Researcher: The target is an NlpC/P60 domain-containing protein from Candidatus Vogelbacteria.

Target sequence: MAKIKTKKLKVKPLTLDTLLTVVEKSVGTKMFQTIYAEVDGQKKDITRAGDLSCAFFVSGVLSMFGLVDRLHSTVTGTVKALEIAGWKKTKNLEPGAVIVWGPSVDGSFTHDHLGFYLGAEEAVSNIWQKHVPGKHYYTFAKTGSGKYRPILAIYRHSKLK

Starting minibinder: MLSKEEKYEILESMLEELEKSGLPDFGMAVVFLVLSDMESEDEVDDELIKIFAKVMKEQSKSGMKEYFEQFLSSFSEELLEKVKKEAEQ

Modeller: All structures and binding changes here are computational predictions, not measurements.

Researcher: Binder D25 grazes target S63, M64 and G66, while binder F71 rests on target M31 and M64. Should D25→R with F71→I go into affinity maturation?

Modeller: Yes; predicted binding rises sharply, making this the parent sequence. R25 hydrogen-bonds to the backbone of target S63, V68 and D69 and meets target M64; I71 keeps the same partners. Removing an acid near target D69 may help, but neither substitution is isolated.

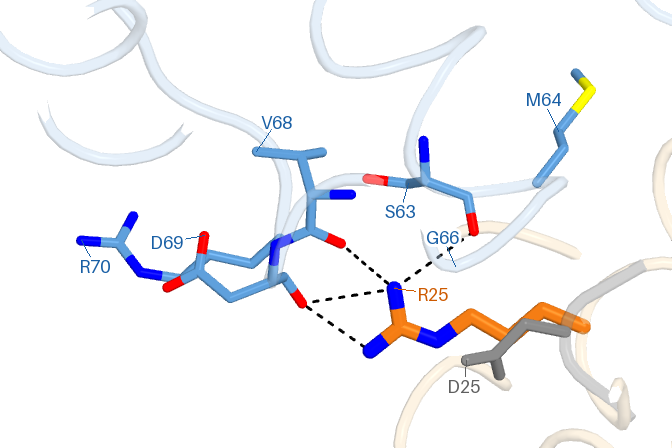
D25→R near target S63, V68 and D69, with the old side chain gray, the new orange and target residues blue. Only one of the repeated predictions is pictured each time, with dashes for its possible hydrogen bonds; the text counts only contacts that most of the models share.

Researcher: In binder helix 4, Y67 hydrogen-bonds to target G60's backbone and contacts target M64 and L71; Q70 skims target M31 and I35. Would Y67→F with Q70→K change binding?

Modeller: Essentially no, as modelled, so the parent sequence stays. F67 loses the hydrogen bond but adds target M31 and F32, perhaps in compensation. K70 remains peripheral.

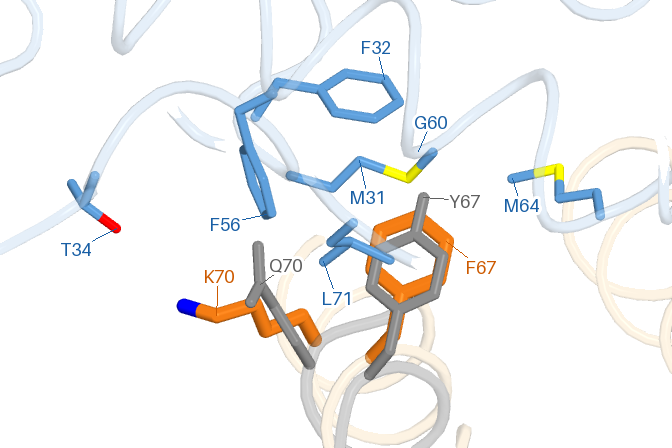
Y67→F and Q70→K with target M31, F32, G60 and L71.

Researcher: Is Y67→I, replacing that ring against target G60, M64 and L71, likely to gain or lose affinity?

Modeller: It is predicted to lose a great deal. I67 reaches only target L71, suggesting that a short, branched side chain cannot span this patch.

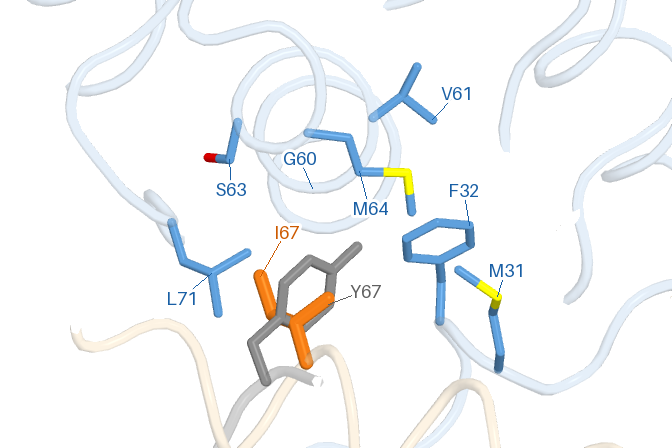
Y67→I beside target G60, M64 and L71.

Researcher: Binder S21 has no lasting contact, while R25 bonds to the target's backbone. If I introduce S21→E and R25→Q, does binding go down?

Modeller: No, predicted binding goes up, and both enter the parent sequence. Q25 keeps target M64 without those hydrogen bonds, and E21 finds no steady partner. Binder M14 and E17 gain target P13, so helix 1 may sit better, though neither substitution can take sole credit.

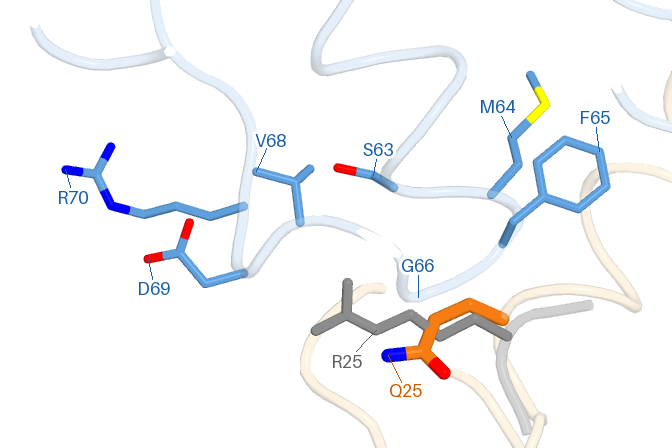
R25→Q near target S63, M64 and D69.

Researcher: Q25, in binder helix 2, leans on target M64. True or false: Q25→L weakens binding.

Modeller: True, it becomes much weaker in the prediction. L25 contacts target G66 instead. This site, lined with backbone groups, probably suits a polar amide better than a hydrocarbon.

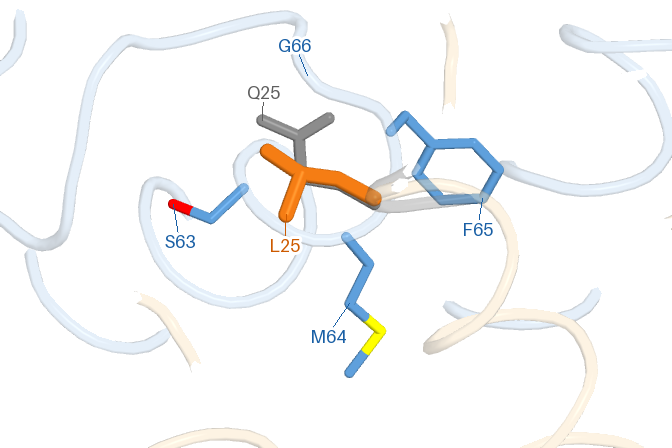
Q25→L beside target M64 and G66.

Researcher: Binder E6 touches target I4, and binder A29 nestles against target M64 and F65. Should E6→V with A29→W go forward?

Modeller: No; they seem to undermine predicted binding severely. No reliable bound arrangement emerges, so the new contacts are unknown. Tryptophan plausibly overfills alanine's space, although E6→V may contribute.

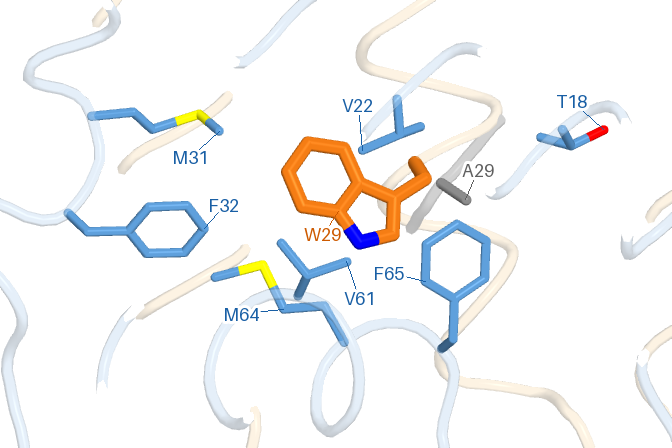
A29→W with target M64 and F65.

Researcher: Binder S13 lies against target V11, and Y67 against target G60, M64 and L71. Would S13→A with Y67→F bind any differently?

Modeller: No, computed binding is about the same, and the parent sequence stands. A13 keeps target V11. F67 trades its hydrogen bond for contact with target F32 and F56, suggesting the ring does most of the work.

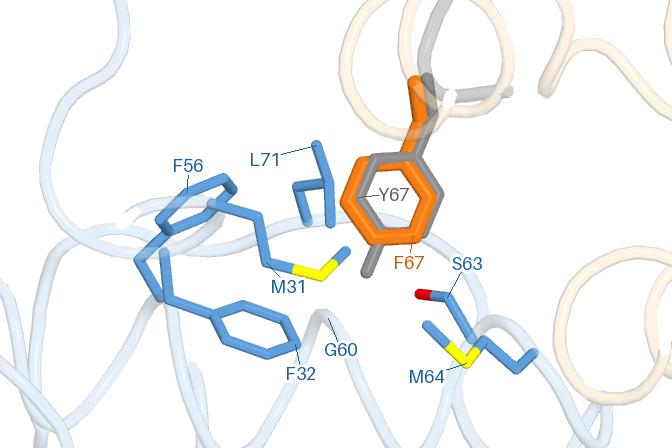
Y67→F among target F32, F56, G60, M64 and L71.

Researcher: Binder M14 covers target V11 and P13, and the binder's own M64 brushes target S63. How do you assess M14→L with M64→N?

Modeller: It is expected to lose affinity. Binder L14 and E17 both lack contact with target P13, and N64 has no steady partner. Methionine's reach may matter at either position.

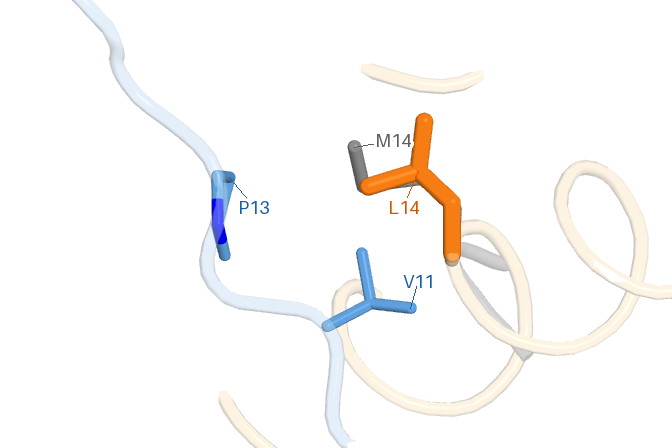
M14→L beside target V11 and P13.

Researcher: Binder E17 touches target P13; binder F26 sits among target P13, T15, T18 and F65. If I introduce E17→D and F26→M, does binding drop?

Modeller: Yes, predicted binding drops. D17 hydrogen-bonds to target V11's backbone. M26 keeps the backbone bond to target M64 but loses target P13 and T15. Binder M14 also leaves that proline, so uncovering it may be the cost.

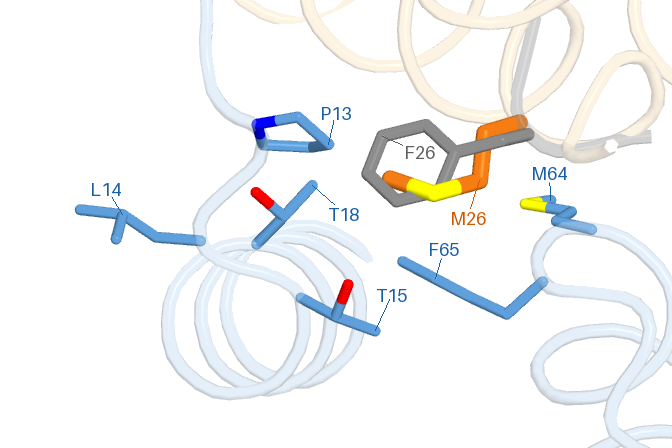
F26→M among target P13, T15, T18 and F65.

Researcher: Binder M64 grazes target S63, and I71 meets target M31 and M64. True or false: M64→H with I71→Y makes a weaker binder.

Modeller: True, far weaker as modelled. H64 has no stable contact. Y71 keeps both methionines, but binder Y67 loses target M64. A bulky, polar ring at 71 might crowd its neighbour, though this step cannot separate the substitutions.

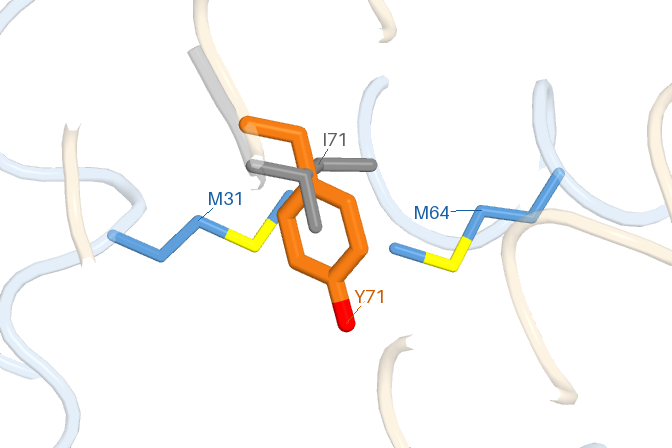
I71→Y against target M31 and M64.

Researcher: Given binder M64's light touch on target S63, should M64→Q alone go forward?

Modeller: No; it seems to reduce predicted binding. Q64 still brushes that serine, while binder E17 loses target P13. The local contacts don't explain the decline.

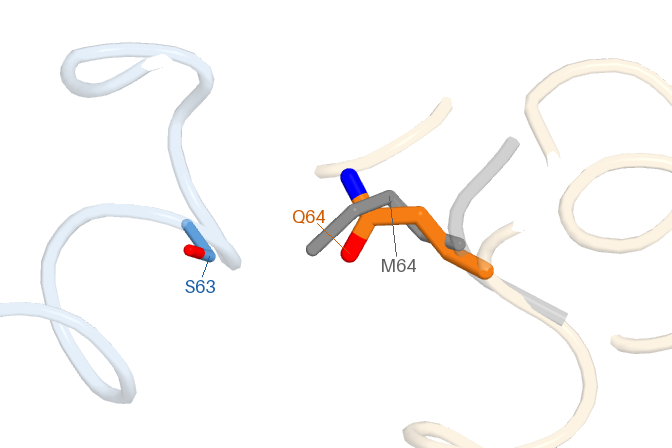
Binder M64→Q beside target S63.

Researcher: Binder Q70 only skims target I35 and Y36. Would Q70→W bind differently?

Modeller: Yes, more weakly, by prediction. W70 lies against target M31 and hydrogen-bonds to its backbone, but binder Q25 and Y67 both lose target M64, with Y67 adding target M31 and S63. The new contacts may displace more useful ones.

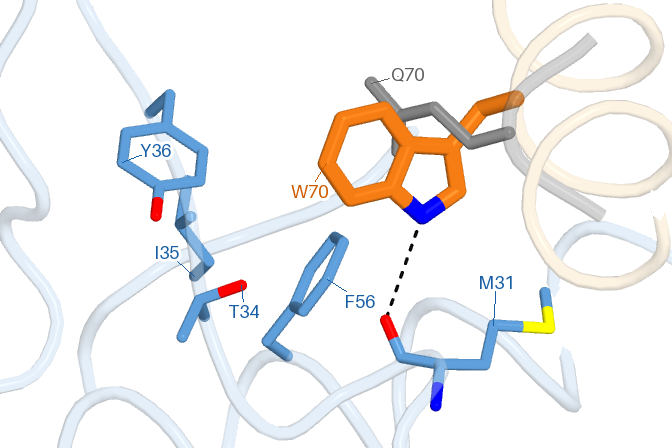
Q70→W near target M31, I35 and Y36.

Researcher: Binder Y67 spans target G60, M64 and L71. Is Y67→L likely to gain or lose affinity?

Modeller: A large loss is predicted. L67 makes only glancing contacts and no hydrogen bond. As with isoleucine, being hydrophobic seems insufficient without a ring's breadth.

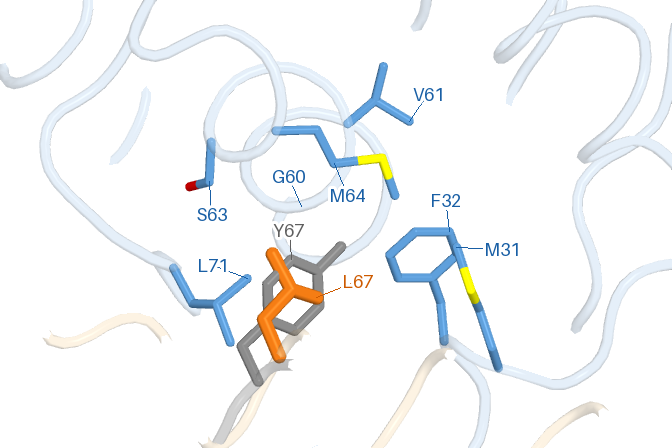
Y67→L beside target G60, M64 and L71.

Researcher: Binder E5 has no steady partner, and Q25 rests on target M64. If I introduce E5→T and Q25→D, does binding go down?

Modeller: Yes, computed binding falls steeply. T5 stays unengaged, and D25 scarcely reaches target S63 and M64. The shorter, negatively charged aspartate is the likelier cause, though it isn't isolated.

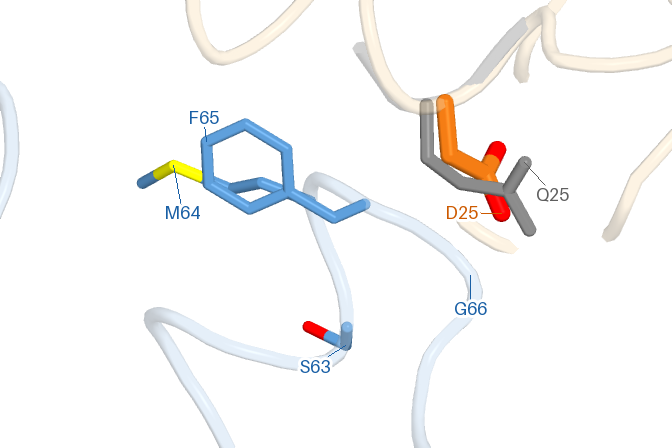
Q25→D near target S63 and M64.

Researcher: S13, in binder helix 1, contacts target V11. True or false: S13→A alone weakens binding.

Modeller: False, predicted binding strengthens, and A13 joins the parent sequence. It just brushes target L9 and V11, while binder E21 gains target P13. Alanine may stabilize the helix and suit these nonpolar neighbours. That hints that Y67→F offset the benefit in the earlier paired step.

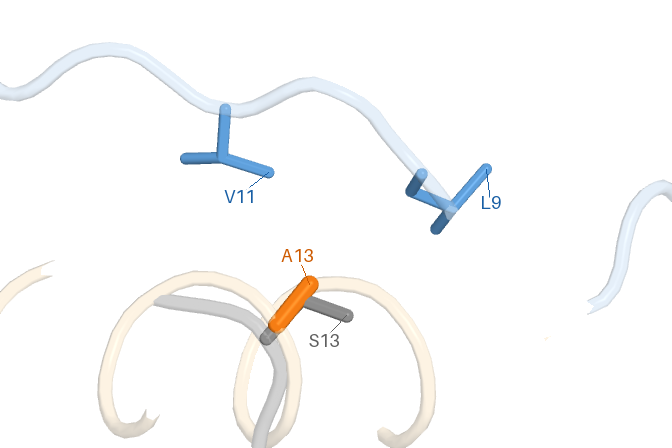
S13→A beside target L9 and V11.

Researcher: Binder F32 presses against target V22, K25, M31 and M64, and binder M64 against target S63. Should F32→H with M64→A go into maturation?

Modeller: No; predicted binding suffers badly, and the binder cannot be placed reliably. Polar histidine probably suits this largely greasy patch poorly, but losing the methionine may also matter.

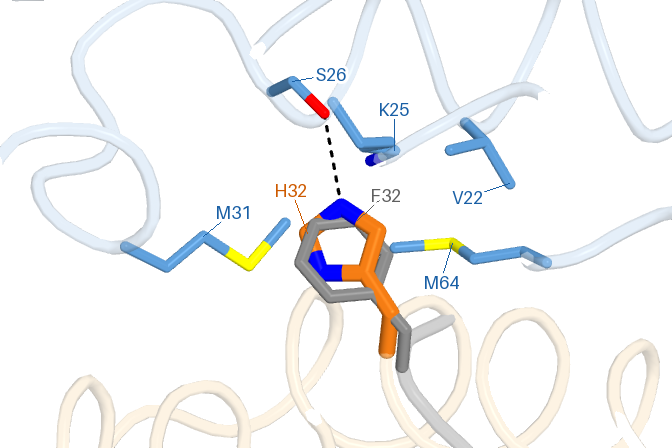
Binder F32→H with target V22, K25, M31 and M64.

Researcher: Which design is best overall?

Modeller: The one carrying S13→A, S21→E, D25→Q and F71→I. It is predicted to bind far better than the start, with a confidently modelled interface.

Final sequence: MLSKEEKYEILEAMLEELEKEGLPQFGMAVVFLVLSDMESEDEVDDELIKIFAKVMKEQSKSGMKEYFEQILSSFSEELLEKVKKEAEQ

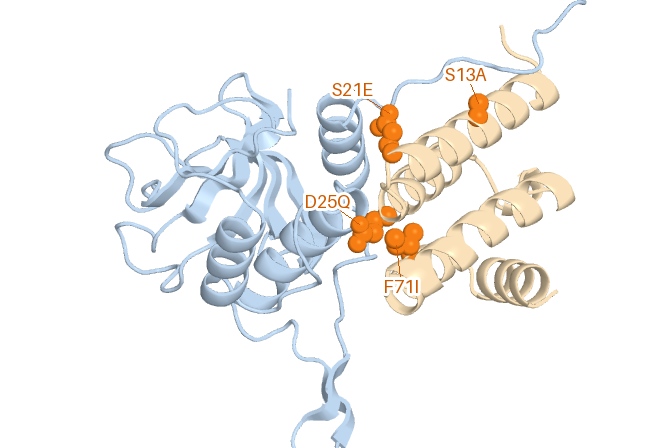
The final complex, with the target pale blue, the binder pale orange and side chains differing from the start as orange spheres.

Researcher: What does this target want from a binder?

Modeller: The predictions favor a mostly hydrophobic face. Binder M14 and F26, with E17, L18 and E21, cover target P13, and alanine suits nearby position 13. Binder A29 and F32 gather around target M64, apparently needing a small residue and a nonpolar ring respectively, while binder D37 forms a salt bridge with target K25.

They also favor neutral, polar glutamine at binder position 25, methionine at 64, an aromatic ring at 67, preferably tyrosine, and probably isoleucine at 71.

They disfavor leucine at 25, aliphatic side chains at 67, glutamine at 64 and tryptophan at 70. Paired substitutions warn, less certainly, against aspartate at 25, bulk at 29, histidine at 32, tyrosine at 71 and trimming the side chains around target P13.